The target is a helix-turn-helix domain protein from Actinomycetes: MDTRITPAVVPERHLYRIPEAIRLLSMSRSVIYEQIRAGRLATVKQGRTRLVPAIAINQYVELLMSESGGSYGEAA

The starting binder is a 119-residue nanobody (VHH): QVKLEESGGGLVQAGRSLRLSCAASEHTDSFLAMGWFRQAPGKERESVAVIFWIGDSTSYADSVKGRFTISRDNAKKTLYLQMNSLKPEDTAVYYCAALDFGPSGGTSWGQGTQVTVSS

Predicted structure:
Amino acid sequence: MDTRITPAVVPERHLYRIPEAIRLLSMSRSVIYEQIRAGRLATVKQGRTRLVPAIAINQYVELLMSESGGSYGEAA
Amino acid sequence: QVKLEESGGGLVQAGRSLRLSCAASEHTDSFLAMGWFRQAPGKERESVAVIFWIGDSTSYADSVKGRFTISRDNAKKTLYLQMNSLKPEDTAVYYCAALDFGPSGGTSWGQGTQVTVSS
């Protein structure tokens, strides 16, 4: 069975720190905060710490895929 | 860029099964996500099934849950969609998609394969 896990993620981890999310999504810190502000990438707060749930990353990734092609397979 | 090539589409009778394949130019665990999308005439393209690198999790459209199964074979660089209990409303062009997470990334798309389900 292939149990390979991302360097920043294990299956039982539900929350990522912002630097981990930046690494996983290959986006700058400013871009990630823009997406959070726009409501496209969901987060939760624990005290002062902003965390990104694993499911939120996956939902954001699916959103990006859906937007990429529109109704035809080119960026327009 | 990543090349994706779909196969396995065709004309089938309602209630039957089809298995779609998507051959990728890179190993399937190299992407943040891979998935199947479909577009029926006059409709917007919709997500059908997506498999994510994070958590090795899957997402399905409500209309296909319990009937369709997404899977991958990393060694063969192939993504699959098993479509059981097909219905006429499943008729569409099915597209394979993959999201790379590099700076030149973005979503790559295959050419599409037609699936037609007759009553």

Both chains are numbered sequentially, with no antibody numbering scheme. Every structure and binding effect here is computed rather than measured.

The site centers on the target's helical stretch from A54 to G69, flanked by residues from its N-terminal region. In the starting model, the binder's CDR2 covers one end: F52 lies against target N58, V61 and E62, and I54 against target Y16, A54 and I57. Hydrogen bonds link binder S57 and the I54 backbone to target N58, and binder S47 and S59 to target E62. Further along, binder F37, L99 and T107 meet target M65, and W109 hydrogen-bonds to target S68.

Each variant is built on the running best, initially the starting design, and compared with it.

## Variant 1: D29L and S59N

With D29L in CDR1 and S59N in CDR2, the modelled interaction is essentially unchanged. Neither aspartate nor leucine at 29 settles against the target. Asparagine, another small hydrogen-bond donor, takes over serine's bond to target E62. The starting design stays the running best.

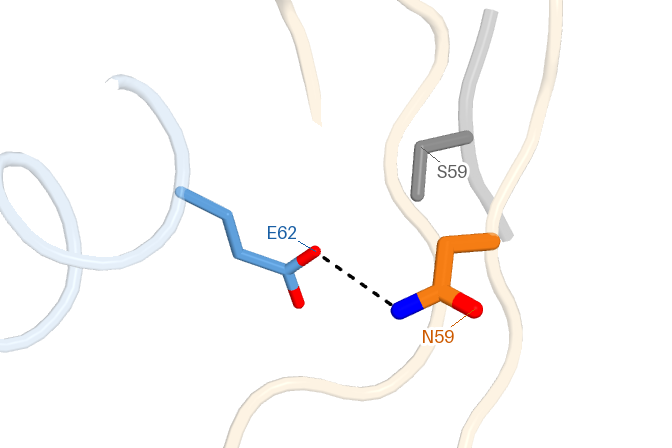
S59N beside target E62, with the old side chain gray, the new one orange and target residues blue. In every panel, a dashed line is a polar contact in that particular model; the text counts only contacts that most of the models share.

## Variant 2: F52W and L99Q

Pairing F52W in CDR2 with L99Q in CDR3 ranks far worse. The model cannot place this binder reliably. Binder F52 and L99 both cover target V61, and L99 also meets M65. A larger ring may crowd the helix, and glutamine may suit that greasy patch poorly.

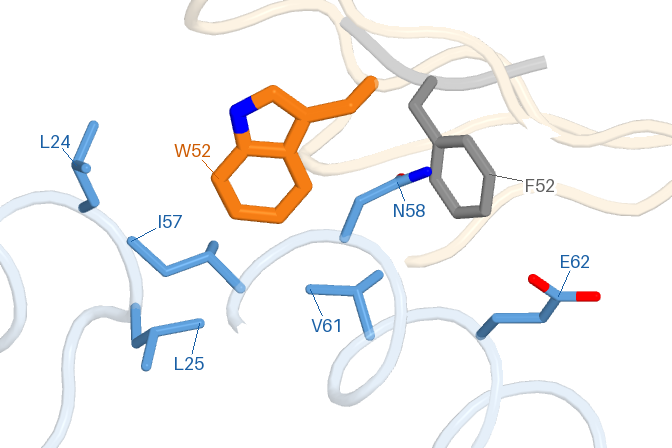
F52W with target L24, L25, I57, N58, V61 and E62.

## Variant 3: G55L and L99R

G55L in CDR2 plus L99R outperforms the starting design in silico. Leucine reaches target V10, E12 and A54, where glycine had no lasting contact. Arginine keeps target V61 and M65 and adds L64, plausibly by laying its long aliphatic stem along them.

The binder also repositions: I54 gains contact with target N58, P103 meets target S26, and F52 leaves target V61. Either substitution could drive the gain, and both carry forward in the new running best.

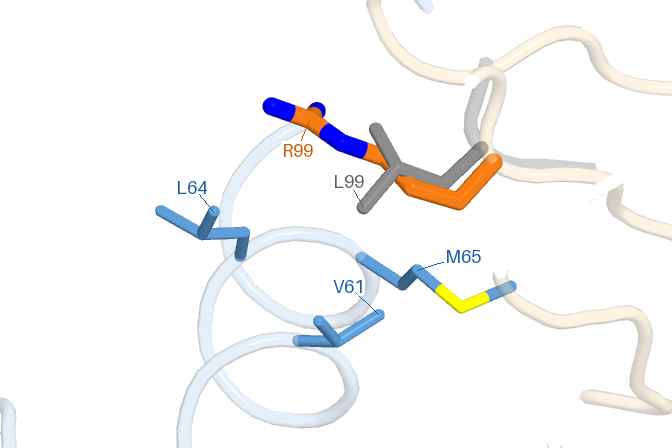
L99R with target V61, L64 and M65.

## Variant 4: G35Q and D56V

G35Q in CDR1 with D56V in CDR2 is much less likely to bind, by the model. No dependable complex emerges. Binder G35 only grazes target M65, and D56 has no regular partner. Glutamine may not fit where glycine sat, or valine may distort CDR2, but the contacts cannot say.

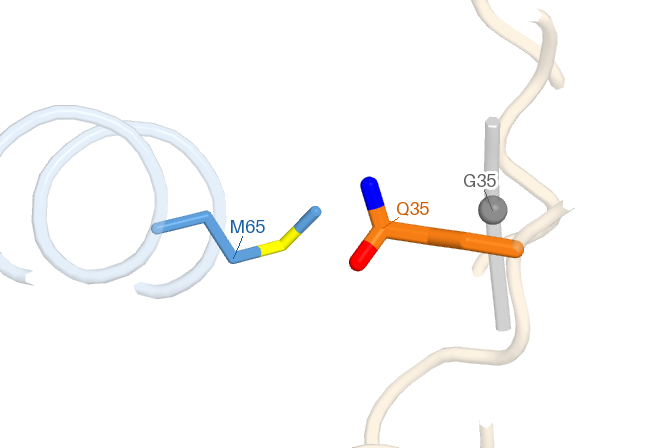
G35Q with target M65.

## Variant 5: F101I and P103S

For F101I and P103S, both in CDR3, the predicted effect is negative. The backbone hydrogen bond from binder 101 to target S26 disappears, although S103 makes its own and touches target M27. Binder T107 also gains a bond to target S68. Meanwhile, binder I54 loses target A54 and its backbone bond to N58, which may outweigh those additions.

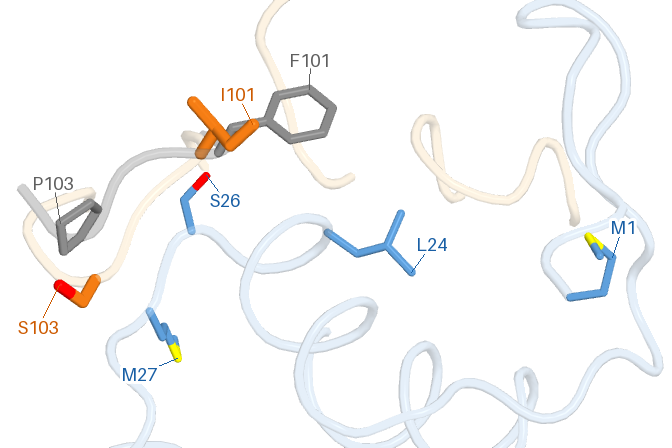
F101I and P103S with target M1, L24, S26 and M27.

## Variant 6: S30Y and P103G

The modelled interaction gets stronger with S30Y in CDR1 and P103G. Tyrosine reaches target I5 and P7, which serine did not engage, and an aromatic ring suits these nonpolar neighbors. Glycine gives up proline's contact with target S26, and binder F101 loses its bond there, while binder L55 picks up target H14. The gain could come from the ring, a more flexible CDR3, or both. The pair joins the running best.

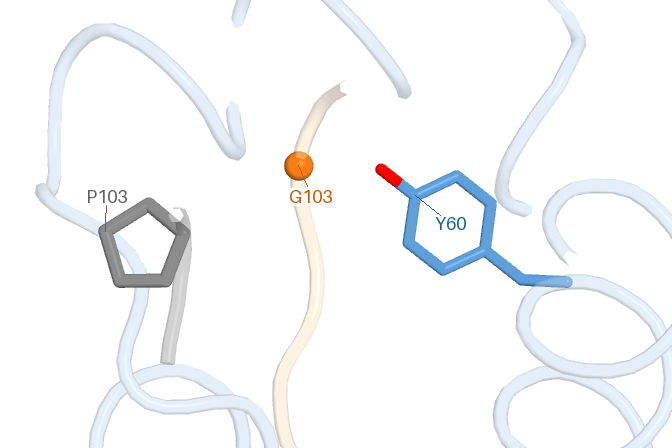
P103G with target Y60, the old binder laid onto the new pose.

## Variant 7: F52H and R99I

F52H combined with R99I underperforms badly in silico. The binder's placement becomes uncertain. Histidine puts a smaller, more polar ring against target N58 and E62, and branched isoleucine probably cannot span target V61, L64 and M65 as arginine does. As in variant 2, these positions change together, so their effects cannot be separated.

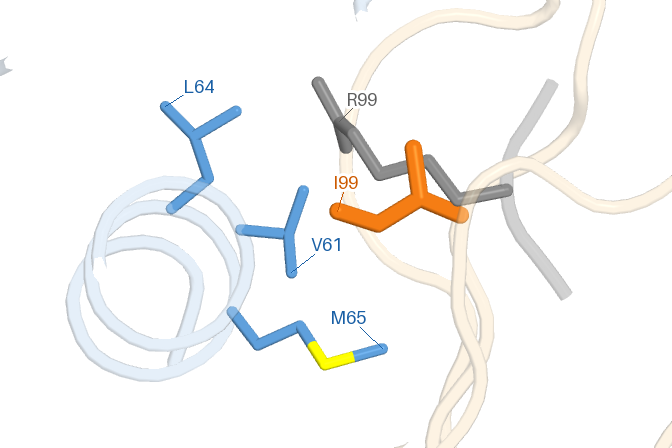
R99I with target V61, L64 and M65.

## Variant 8: L55I and F101W

The variant carrying L55I and F101W ranks worse. Tryptophan engages far more than phenylalanine did, touching target I5, T6, P7, L24 and S26 and hydrogen-bonding to the backbone of R23 and L24. Binder I55 trades target H14 for Y16 and I57, and takes over the backbone bond to target N58 from binder I54. That handover suggests a displaced CDR2, whose cost the extra contacts may not repay.

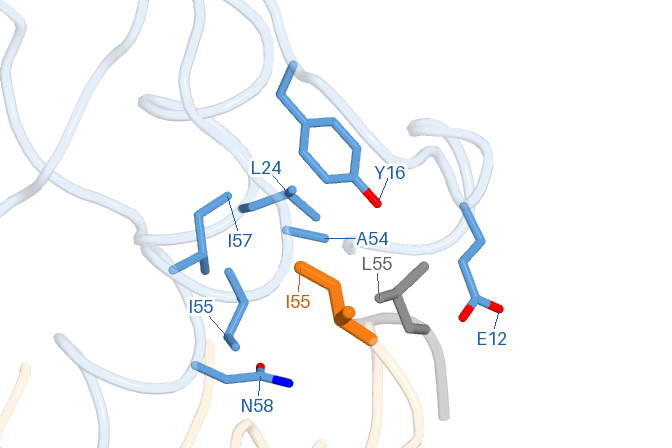
L55I with target E12, Y16, L24, A54, I55, I57 and N58.

## Variant 9: S57N and T107E

S57N in CDR2 and T107E in CDR3 make the modelled interaction much weaker. Asparagine loses serine's hydrogen bond to target N58 and only skims that residue and target I55. Glutamate still touches target M65, but puts a charge beside a nonpolar side chain, and binder R99 loses target L64. Either substitution could be responsible.

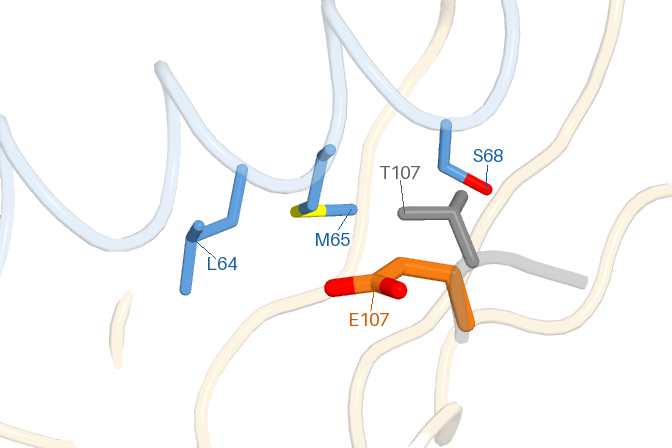
T107E with target L64, M65 and S68.

## Variant 10: Y30L and G103W

With Y30L and G103W, the design is less likely to bind, by the model. Leucine keeps target P7 but loses I5, consistent with its shorter reach. Tryptophan at 103 adds bulk without finding a stable partner, and may also restrict the loop.

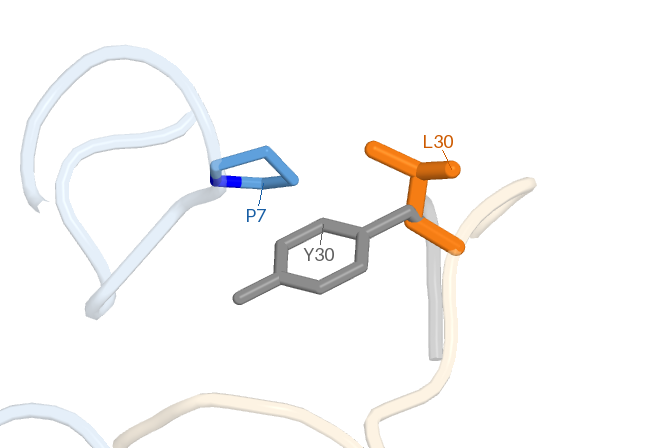
Y30L with target P7, the old binder laid onto the new pose.

## Variant 11: A33V and I54M

A33V in CDR1 together with I54M has a strongly negative predicted effect. The model finds no convincing arrangement. Binder A33 sits just within reach of target V61 and M65, so valine may crowd it. Flexible methionine may also replace isoleucine poorly against target A54 and I57, beside the backbone bond to N58.

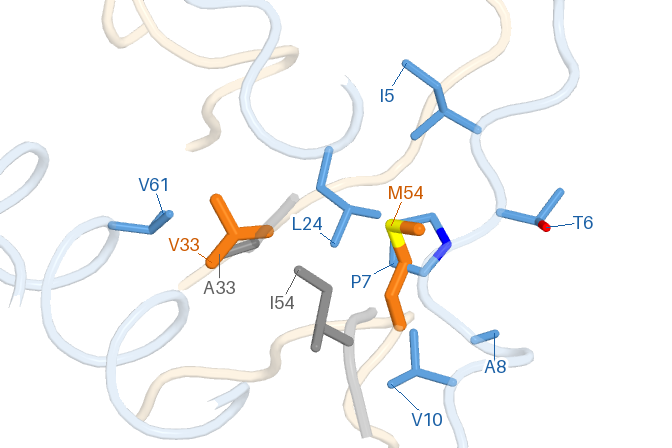
I54M and A33V with target I5, T6, P7, A8, V10, L24 and V61, the variant laid onto the earlier design's pose.

## Variant 12: Y30R and F52N

Substituting Y30R and F52N ranks far worse. Arginine lets go of target I5 and P7, and asparagine swaps phenylalanine's broad contact for a hydrogen bond to target N58. The binder moves: I54 and L55 find new partners, but S47 and V50 both lose target E62. The new bond seems a poor exchange for what the rings provided.

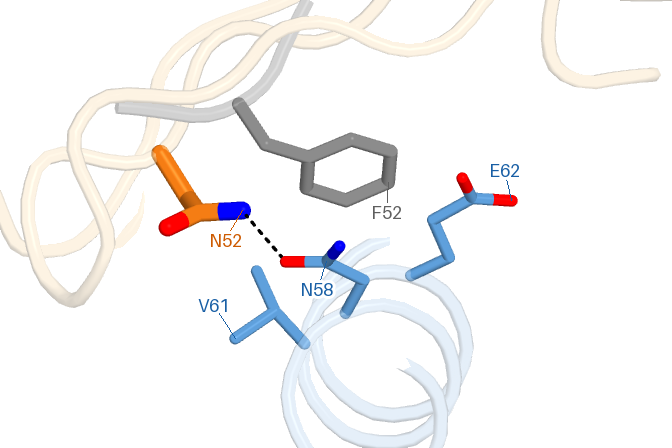
F52N with target N58, V61 and E62.

## Variant 13: V50Y and I54M

In silico, V50Y and I54M, both in CDR2, underperform by a wide margin. No trustworthy binding mode appears. Binder V50 rests against target E62, where tyrosine may be too large. I54M has now accompanied a steep drop with different partners, which casts suspicion on it without isolating it.

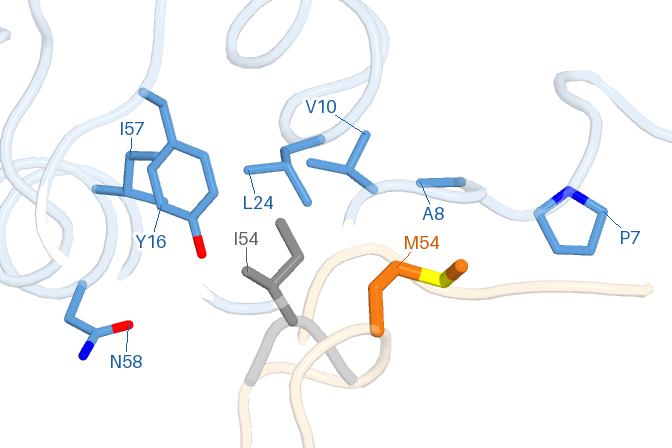
I54M with target P7, A8, V10, Y16, L24, I57 and N58.

## Variant 14: L55S and T107R

L55S plus T107R is far less likely to bind, by the model. The complex is too uncertain for new contacts to be read. Serine removes most of the side chain that met target H14 and A54, while arginine brings length and charge to threonine's spot beside target M65. Both are plausible costs.

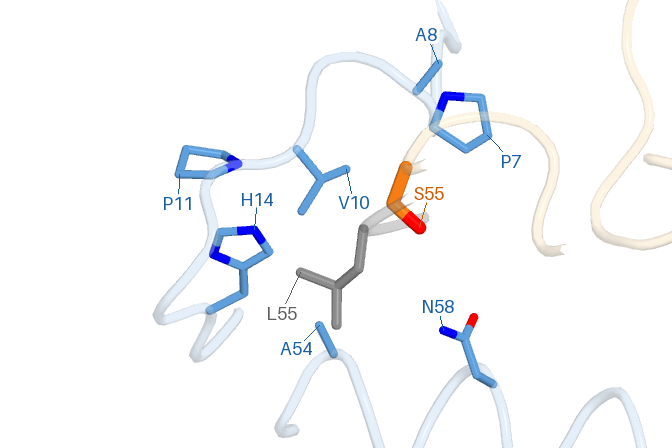
L55S with target P7, A8, V10, P11, H14, A54 and N58, the variant laid onto the earlier design's pose.

## Variant 15: F52L and G102Y

The modelled interaction weakens sharply with F52L and the CDR3 substitution G102Y. Tyrosine touches target I5 and hydrogen-bonds to its backbone, where glycine had no steady partner. Leucine keeps target N58 but trades E62 for I57 and V61. As the binder reorients, I54 loses target A54 and its backbone bond to N58. Again, new contacts appear to come at the expense of CDR2's seating.

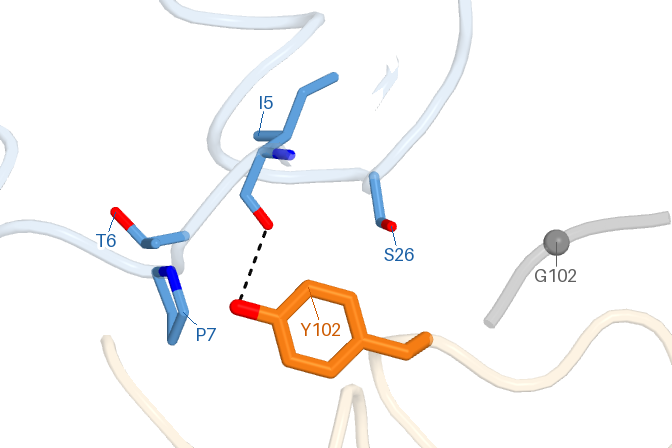
G102Y with target I5, T6, P7 and S26, the old binder laid onto the new pose.

## Variant 16: A33D and A97L

A33D with A97L in CDR3 ranks much worse. The model cannot settle on a complex. Both alanines lie at the fringe of target M65, with A33 also near target V61. Aspartate may bury a charge near that nonpolar patch, and leucine may overfill a tight space.

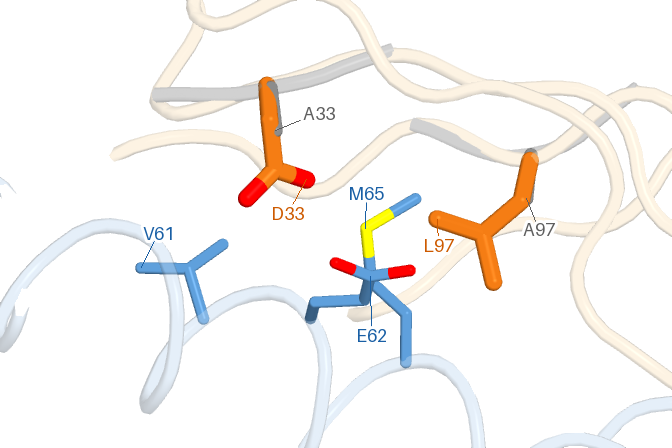
A33D and A97L with target V61, E62 and M65, the variant laid onto the earlier design's pose.

## Variant 17: F31R and L32V

The predicted effect of F31R and L32V, both in CDR1, is heavily negative. Position 31 stays off the target, and valine still meets target V61 as leucine did. Yet the binder shifts, and its W109 loses some contact with target S68. These small contact changes do not explain so large a drop.

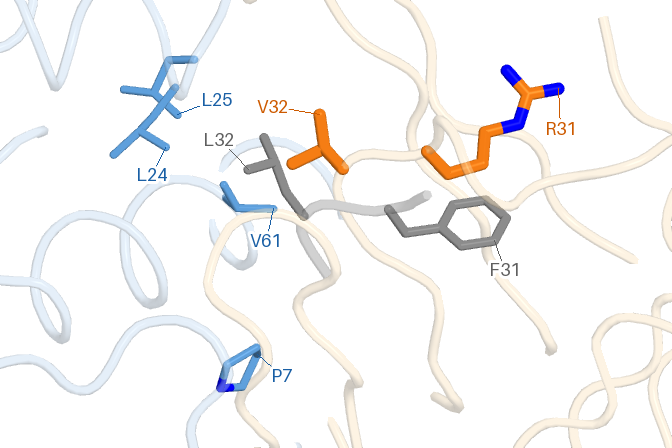
L32V and F31R with target P7, L24, L25 and V61.

## Variant 18: W53S and F101H

W53S in CDR2 with F101H ranks better. Serine gives up tryptophan's contact with target P7 and only brushes E12. Histidine lightly touches target L25 and S26, much as phenylalanine did S26, and binder L55 loses target H14. The contacts offer no clear explanation, though shedding bulk may let the loops settle. Both substitutions enter the running best.

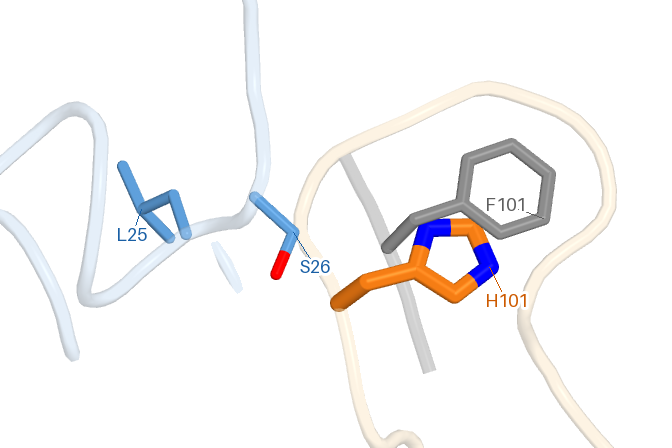
F101H with target L25 and S26.

## Variant 19: D29N and T107K

With D29N and T107K, the design greatly underperforms in silico. Asparagine just grazes target R4 and T6. Lysine abandons threonine's contacts with target M65 and S68, and binder W109 loses its hydrogen bond to S68, although binder H101 gains one to target S26. Since position 29 tolerated leucine earlier, T107K looks the likelier cause.

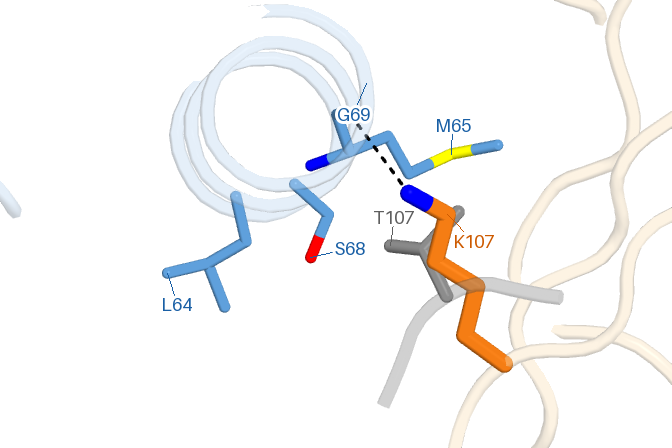
T107K with target L64, M65, S68 and G69.

## The overall best

Variant 18 is the overall best: QVKLEESGGGLVQAGRSLRLSCAASEHTDYFLAMGWFRQAPGKERESVAVIFSILDSTSYADSVKGRFTISRDNAKKTLYLQMNSLKPEDTAVYYCAARDHGGSGGTSWGQGTQVTVSS

It carries S30Y, W53S, G55L, L99R, F101H and P103G, ranks far better than the start, and has a confidently predicted interface. In the final model, binder L32 reaches target P7, L24 and L25 as well as V61. The backbones of binder L55 and G102 hydrogen-bond to target E12 and L25, respectively. Binder Y30 is no longer among the steady contacts, so its role is uncertain.

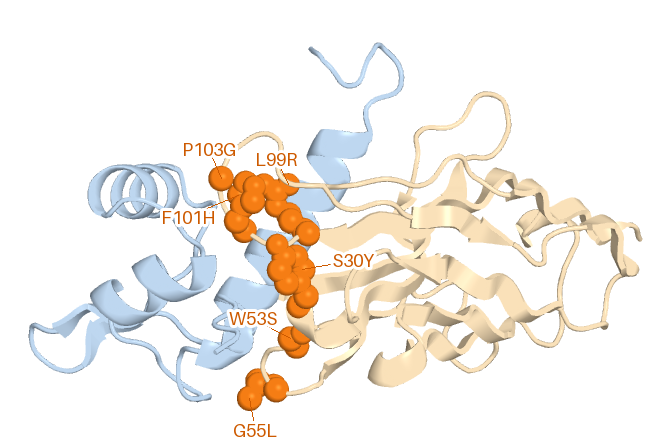
The final complex, with the target pale blue, the binder pale orange and side chains that differ from the start as orange spheres.

## What this target wants

All substitutions came in pairs, so these preferences are inferences. The predictions favor a firmly seated CDR2, with phenylalanine at binder 52 against target N58 and E62, and isoleucine at 54 against target L24, A54 and I57. Leucine is favored at binder 55, beside target E12 and A54. Small polar side chains at binder 47, 57 and 59 supply hydrogen bonds to target N58 and E62, with asparagine tolerated at 59.

Further along the helix, the model favors nonpolar cover for target V61, L64 and M65, from binder L32, F37 and the long stem of R99. Compact, uncharged T107 and the neighboring W109 hold the end around target S68. At the edges, the preferred combination is tyrosine at binder 30, serine at 53, histidine at 101 and glycine at 102 and 103.

The predictions argue against replacing binder F52 or I54, putting long charged side chains at 107, or enlarging the small residues at 33, 35, 50 and 97. They also disfavor large CDR3 aromatics that add contacts while binder I54 loses its backbone hydrogen bond to target N58.